Binder substitutions against a LysR family transcriptional regulator

The target is a LysR family transcriptional regulator from Gammaproteobacteria.

Target sequence: MRGLDYRWIEALDSVVSKGSFERAAEQLFISQSAVSQRIKQLEKYLAQPVLIREQPPRPTLVGKKLLGLYRRVCVI

Starting minibinder: SPEERAAEGARIVAGFSEGERRRWERYKKEAGDAIMETHIYWMPRIENARDKAAARRALRRDVARVIARYARRIGNRALGRWLHKTFVQ

The predicted pose of the binder on its target:
Amino acid sequence: MRGLDYRWIEALDSVVSKGSFERAAEQLFISQSAVSQRIKQLEKYLAQPVLIREQPPRPTLVGKKLLGLYRRVCVI
Amino acid sequence: SPEERAAEGARIVAGFSEGERRRWERYKKEAGDAIMETHIYWMPRIENARDKAAARRALRRDVARVIARYARRIGNRALGRWLHKTFVQ
């Protein structure tokens, strides 16, 4: 709520799950720059990083906790 | 395991009365949003807390309160226990 957009978390989930921004962009039918922007918006909202940009991209500790929560909520 | 947890939830929902199912469908998105928002509120506060254990207890208390509210609205105790196992621990 209050500006949180689940599409930002969906983008993080896609990058981590697919192992690359390119594959996440394909899955979500948006550009790689749009995927990157969604993740940047999530980091701005949380005021901390959620992704470590390495090969493959890995979530930070906060990113892992957020994804675990998101995935459990998606089961509802 | 995540799959066993999901299967447990599915069995509980499959057993809902007509009224319970109607209220679940009415409120399930709102409940998920409230649980998500409560965790997200606490994430930076736990990270920055001097006493992280106390901050985690406050998170668990707040999530449990949200769950109790929605379990009461839906009127199903098994659902409340399942949500608590899934999101408080």
């Amino acid at each position: 709520m209050r500006g949180l957009d689940y599409r930002w978390i969906e983008a993080l989930d896609s990058v981590v799950s697919k192992g690359s921004f390119e594959r996440a962009a394909e899955q979500l039918f948006i550009s790689q720059s749009a995927v990157s922007q969604r993740i940047k918006q999530l980091e701005k909202y949380l005021a901390q990083p959620v992704l470590i940009r390495e090969q493959p991209p890995r979530p930070t500790l906060v990113g892992k906790k957020l994804l675990g929560l998101y995935r459990r909520v998606c089961v509802i | 395991s995540p799959e066993e947890r999901a299967a447990e939830g599915a069995r509980i929902v499959a057993g809902f009365s007509e009224g319970e199912r109607r209220r679940w469908e009415r409120y399930k998105k709102e409940a998920g949003d409230a649980i998500m928002e409560t965790h997200i509120y606490w994430m930076p506060r736990i990270e920055n807390a001097r006493d992280k254990a106390a901050a985690r207890r406050a998170l668990r208390r707040d999530v449990a309160r949200v769950i109790a509210r929605y379990a009461r609205r839906i009127g199903n105790r098994a659902l409340g226990r399942w949500l608590h196992k899934t999101f408080v621990q």

All structures and binding outcomes here are computed predictions, and none has been checked by experiment.

Problem. The starting design is the incumbent, the best so far. How does a mutant compare that has M43V in the binder's helix 2 and F87D in helix 4?

Solution. Computed binding goes down sharply. In the incumbent, M43 lies against target K65 and L66, and F87 against target L69, R72, V73 and I76. The mutant cannot be placed reliably on the target. A shorter side chain and a charge beside a greasy patch could each be responsible.

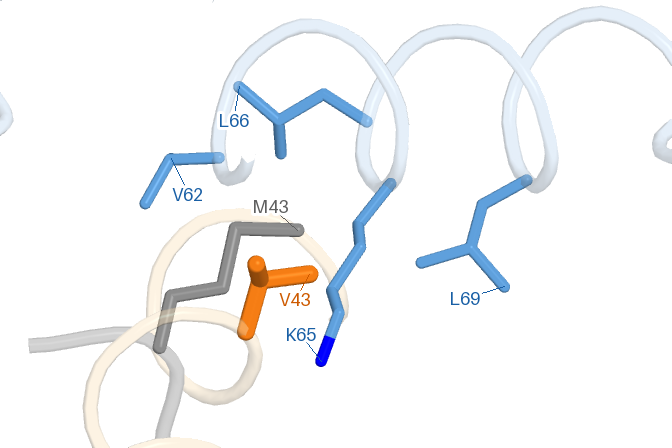
M43V near target V62, K65, L66 and L69, with the old side chain gray, the new one orange and target residues blue. The close-ups each come from a single predicted structure, whose polar contacts are dashed; a bond that most other predictions lack is treated as absent in the text.

Problem. What does D33V, in helix 2, do alone?

Solution. Computed binding holds about level, so the incumbent stays. D33 rests on target Y6 and hydrogen bonds to it, whereas valine only grazes Y6 and L4. New contacts, including binder E37 with target L4 and binder I40 with target L46, may offset the lost bond.

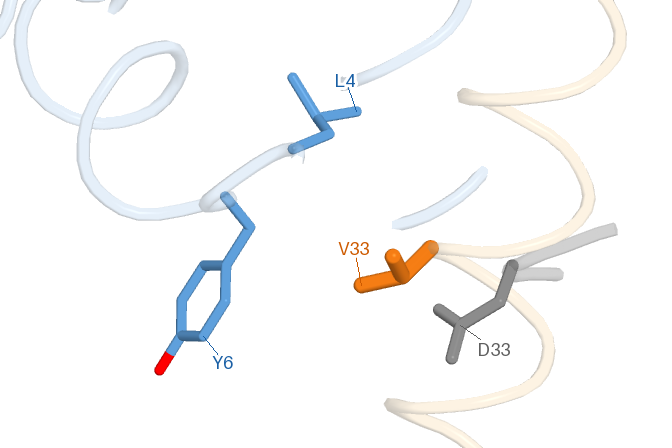
D33V with target L4 and Y6.

Problem. What follows from K28M, also in helix 2?

Solution. The mutant comes out behind in the prediction. Methionine leans on target I76 just as lysine does, though binder M43 loses target K65. The contacts explain little, but methionine keeps roughly lysine's length without its charged tip, so that tip may matter.

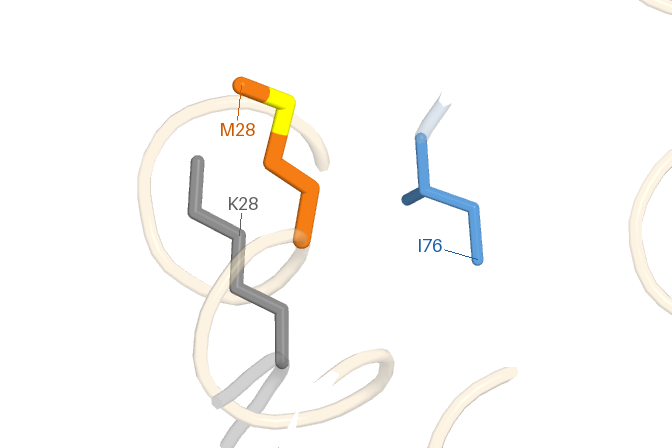
K28M beside target I76.

Problem. How does S17G in a loop, together with L83F in helix 4, compare?

Solution. The prediction is essentially a tie, and neither is kept. Residue 17 makes no lasting contact either way. F83 settles against target I76, which leucine only brushes, and binder W82 joins it. Meanwhile D33 loses its bond to target Y6 and M43 loses target K65, so gains and losses may cancel.

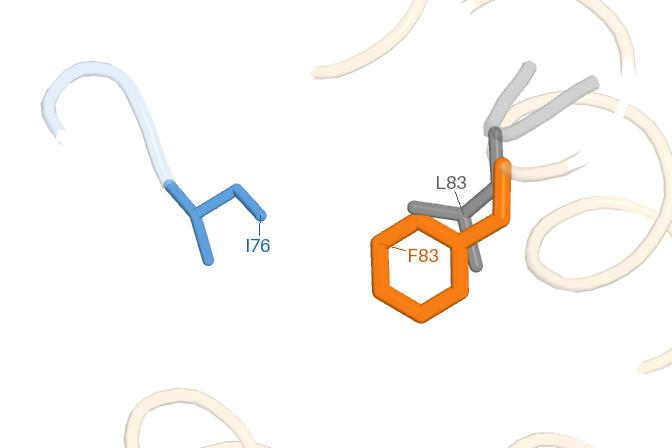
L83F beside target I76.

Problem. What if D33F in helix 2 is paired with F87L in helix 4?

Solution. Computed binding goes down. F33 gives up the hydrogen bond but spreads over target L4, D5 and Y6. L87 keeps target I76 while losing L69, R72 and V73. Since valine at 33 already sheds that bond harmlessly, the smaller residue at 87 is the likelier cause, although the bulk of F33 could contribute.

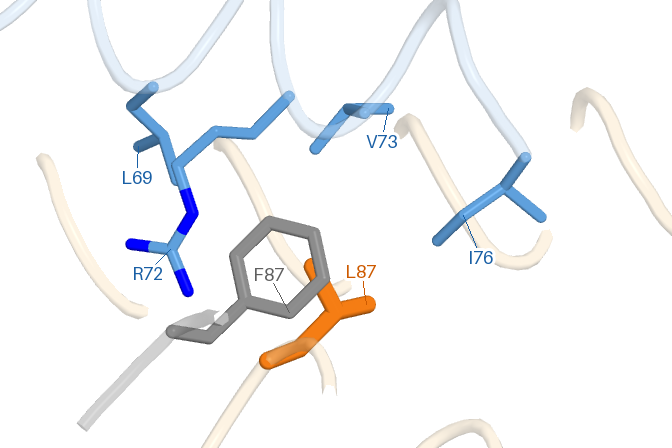
F87L with target L69, R72, V73 and I76.

Problem. Where do A6W in helix 1 and M36G in helix 2 leave the design?

Solution. It comes out far behind in the prediction, with no dependable bound arrangement. Binder A6 only skims target V75, but M36 reaches target Y6, L69, Y70 and V73. Glycine removes that central side chain and tends to loosen helices, while tryptophan may crowd the edge. The two effects cannot be separated.

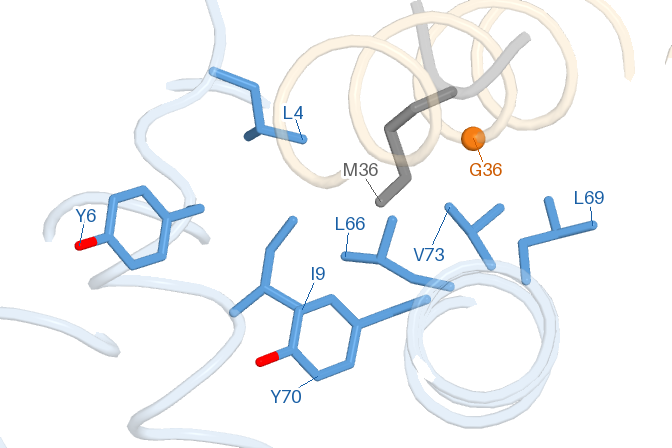
M36G among target L4, Y6, I9, L66, L69, Y70 and V73.

Problem. What happens with G9A in helix 1 and G32L in helix 2?

Solution. Computed binding goes up, and this mutant becomes the incumbent. The glycines make little or no contact, whereas A9 meets target I76 and L32 covers target V73 and I76. Binder V13 and W82 also gather around I76 as F87 leaves it, and K28 hydrogen bonds to its backbone. Added nonpolar surface and steadier helices plausibly help, with the credit belonging to the pair.

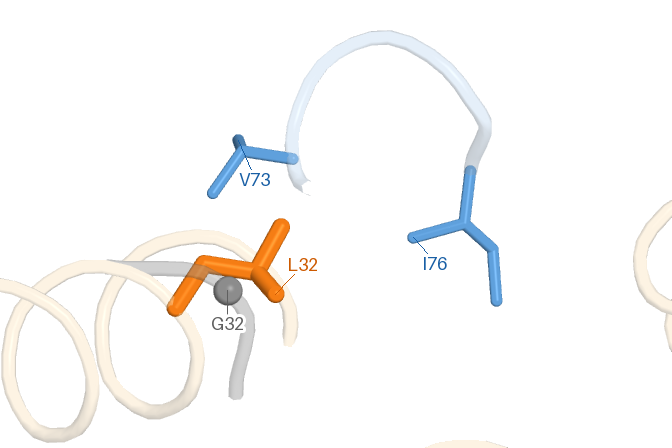
G32L with target V73 and I76.

Problem. What is the effect of K28R with L32F, both in helix 2?

Solution. Computed binding barely moves, and the incumbent stands. Arginine preserves lysine's hydrogen bond to the backbone of target I76. F32 retains target V73 and I76 and adds a hydrogen bond from its own backbone to target Y6. Each substitution conserves its predecessor's chemistry, which may explain the tolerance.

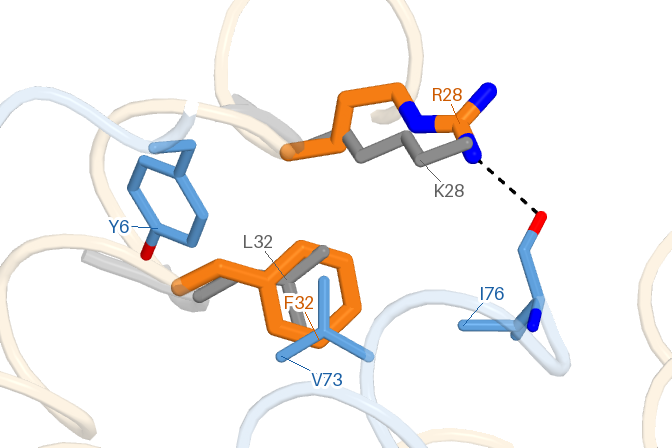
L32F and K28R with target Y6, V73 and I76.

Problem. How does D33V fare on this incumbent, accompanied by E37R in the same helix?

Solution. The pair comes out ahead in the prediction and is carried forward. V33 trades aspartate's hydrogen bond for nonpolar contact with target L4 and Y6. R37 lightly touches target L4 and Y45, where glutamate has no consistent partner. Binder A9 gains target V75, and W24 replaces K28 in bonding to the I76 backbone. D33V alone was neutral, but on an earlier design, so this does not isolate E37R.

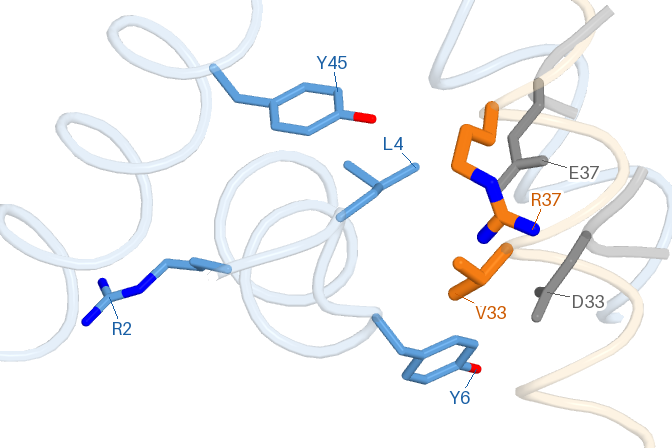
D33V and E37R with target R2, L4, Y6 and Y45.

Problem. What does W82Q do in helix 4?

Solution. The prediction is about unchanged, and tryptophan stays. W82 lies against target V75 and I76, while glutamine holds on to neither. Binder A9, W24 and L79 also lose contacts with those residues. That so much disappears at no clear cost suggests these particular contacts are dispensable.

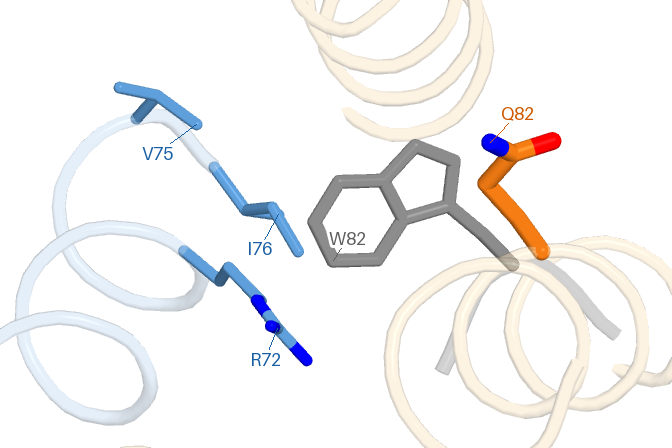
W82Q near target R72, V75 and I76.

Problem. How do A9P in helix 1 and H39Q in helix 2 compare with the incumbent?

Solution. Computed binding goes down steeply. Yet P9 still meets target V75 and I76, and Q39 still meets target L69. Binder W24, L79 and W82 lose contacts, but similar losses are harmless with W82Q. Proline lacks the backbone hydrogen that a helix needs, so distortion is a reasonable guess, without clearing H39Q.

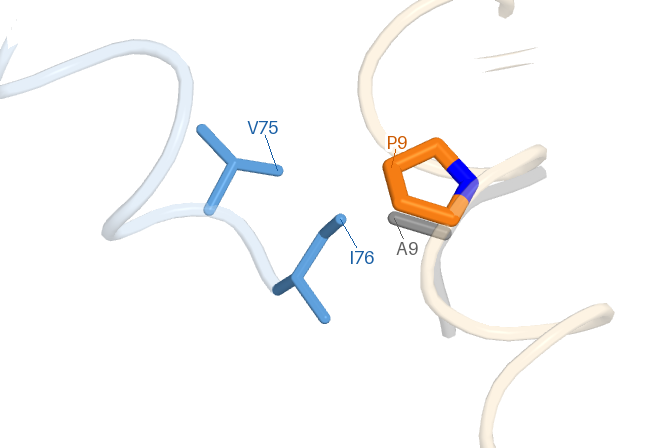
A9P beside target V75 and I76.

Problem. What comes of A9E in helix 1 with L83F in helix 4?

Solution. This mutant finishes behind in the prediction. Alanine nestles against target V75 and I76, but glutamate only grazes V75, and binder V13, W24 and L79 lose their links to I76. Neither residue at 83 engages the target. As L83F was tolerated in an earlier pair, a charge beside nonpolar side chains is the stronger suspect.

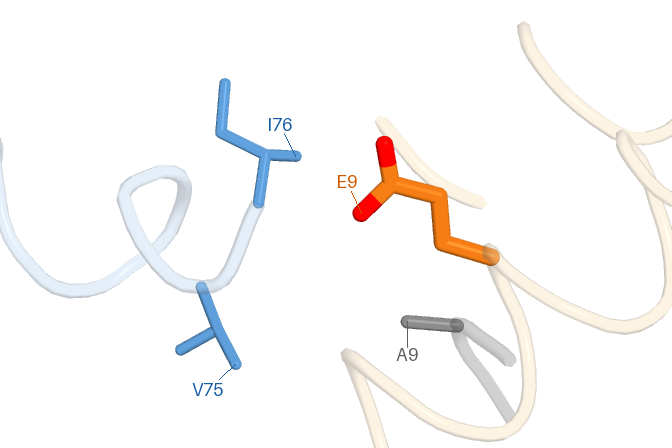
A9E near target V75 and I76.

Problem. What about K29R, in helix 2?

Solution. Computed binding stays much the same, and lysine is retained. Both side chains lie against target Y6. Each has a long stem and a positive tip, so the ring presumably meets a similar surface.

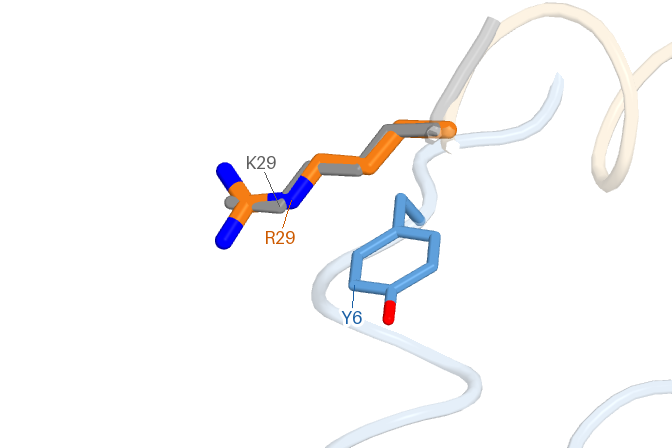
K29R beside target Y6.

Problem. What does V13L do in helix 1?

Solution. Computed binding goes up, making this the new incumbent. Both residues contact target I76, and the only other change is that binder W82 loses target V75, so the contacts do not explain the gain. Leucine reaches farther and suits a helix better than valine, which may give a snugger fit.

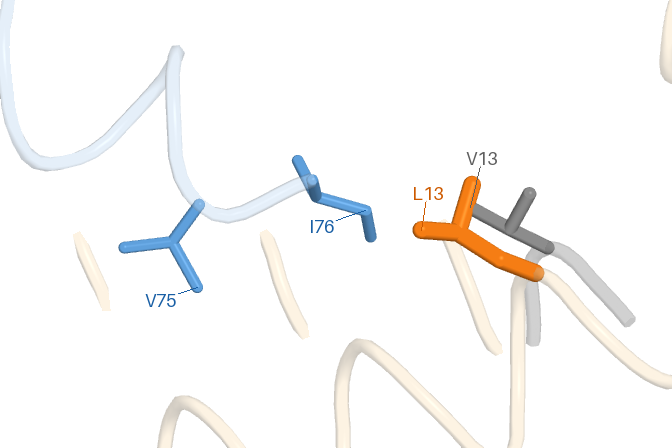
V13L with target V75 and I76.

Problem. How does K28L, in helix 2, compare?

Solution. It comes out far behind in the prediction. Here K28 rests on target V73 and hydrogen bonds to its backbone, while leucine makes only glancing contact with V73 and I76. Binder A9, I12 and W24 lose contacts nearby. With methionine also unfavorable and arginine tolerated, the position appears to want a long, positive hydrogen bond donor, a natural partner for the exposed carbonyls at the end of a target helix.

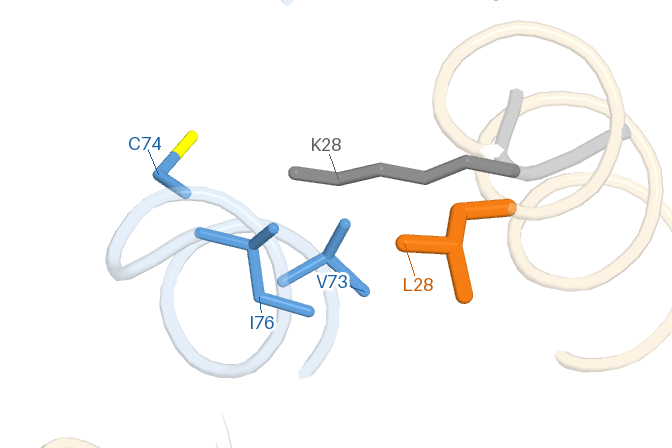
K28L with target V73, C74 and I76.

Problem. What results from K29F and M36F together in helix 2?

Solution. Computed binding drops a long way. F29 keeps contact with target Y6. F36 retains target I9 and L69 but exchanges L66 for Y70, and binder A9 and I12 come away from target I76. A rigid ring in place of flexible methionine may shift the whole binder, though the charge lost at 29 could also matter.

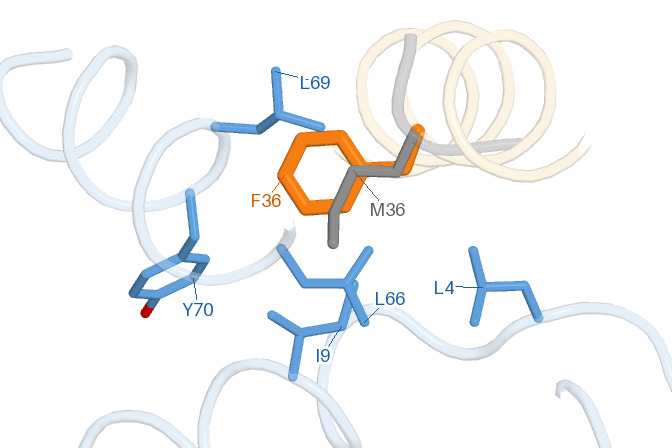
M36F among target L4, I9, L66, L69 and Y70.

Problem. How does the design respond to H39I in helix 2 and T86Y in helix 4?

Solution. The prediction puts it far behind. I39 still touches target L69, and Y86 keeps threonine's contacts with target R72, even adding a hydrogen bond to its backbone. However, binder A9 loses target V75 and I76, and I12 loses I76. Tyrosine's bulk may displace helix 1, or histidine may matter, since both mutants replacing it fare badly.

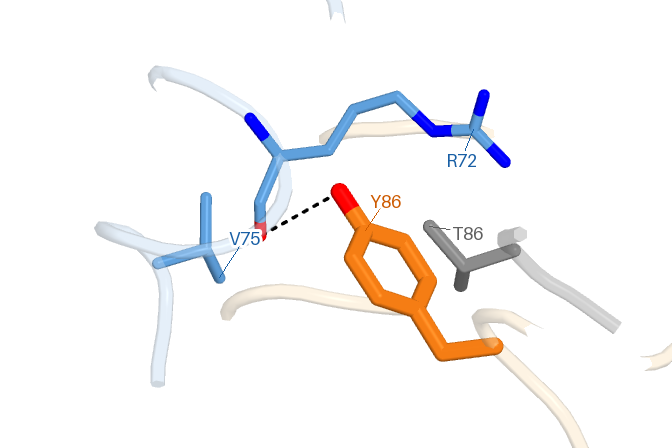
T86Y with target R72 and V75.

Problem. What do R37E and W42F, both in helix 2, bring about?

Solution. Computed binding is roughly level, so neither is adopted. Where arginine skims target L4 and Y45, glutamate rests on L4 and hydrogen bonds to its backbone. Residue 42 has no regular target partner in either form. Tolerance of this reversal suggests that a positive charge at 37 is not essential.

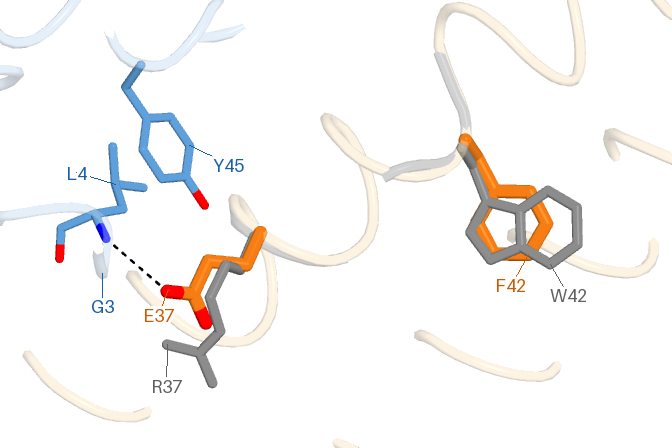
R37E and W42F with target G3, L4 and Y45.

Problem. What is the outcome of V33A in helix 2 with F87N in helix 4?

Solution. Computed binding goes down heavily. A33 loses target Y6 and scarcely reaches L4, while N87 only brushes target L69, R72 and V73, which phenylalanine covers. Binder I12, W24 and K28 also lose contacts. Both substitutions remove nonpolar surface, probably weakening the fit in separate places.

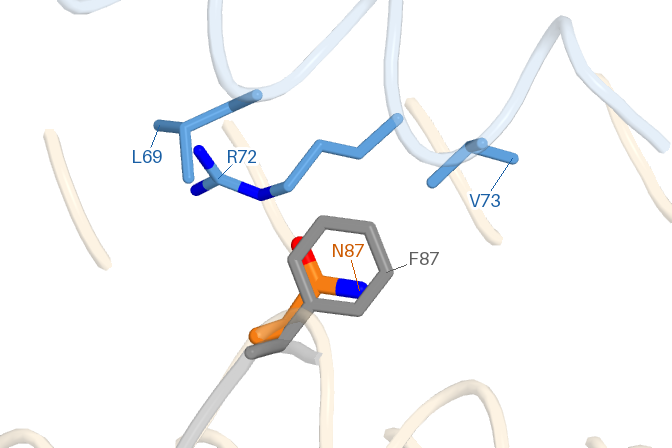
F87N with target L69, R72 and V73.

The best design overall carries G9A, V13L, G32L, D33V and E37R. It comes out far ahead of the start in the prediction, with a confidently modelled interface.

Final sequence: SPEERAAEAARILAGFSEGERRRWERYKKEALVAIMRTHIYWMPRIENARDKAAARRALRRDVARVIARYARRIGNRALGRWLHKTFVQ

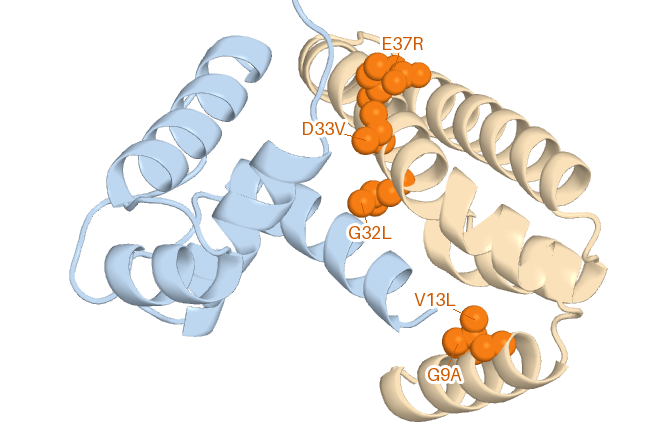
The final complex, with the target pale blue, the binder pale orange and side chains that differ from the start as orange spheres.

The predictions favor a largely nonpolar binder face, with helix 2 at its center. Binder L32 covers target Y6, Y70 and V73, and V33 covers L4 and Y6. Flexible M36 reaches target I9, L66 and L69, while I40 meets L4, Y45, L46 and L66. H39 and M43 extend this face to target L69 and K65.

Around target V75 and I76, the predictions favor small alanine at binder position 9 and leucine at 13, with lysine or arginine at 28 to bond to the nearby target backbone. Phenylalanine at 87 suits target L69, R72 and V73, beside compact T86 on R72. Binder positions 29, 37, 42 and 82 appear more forgiving.

The clearest thing to avoid is a nonpolar residue at 28. Predicted binding also falls in mutants with proline or glutamate at 9, glycine or phenylalanine at 36, tyrosine at 86, or replacements for H39 or F87, though each of these comes with a second substitution. An extra contact or hydrogen bond alone is no assurance of better predicted binding.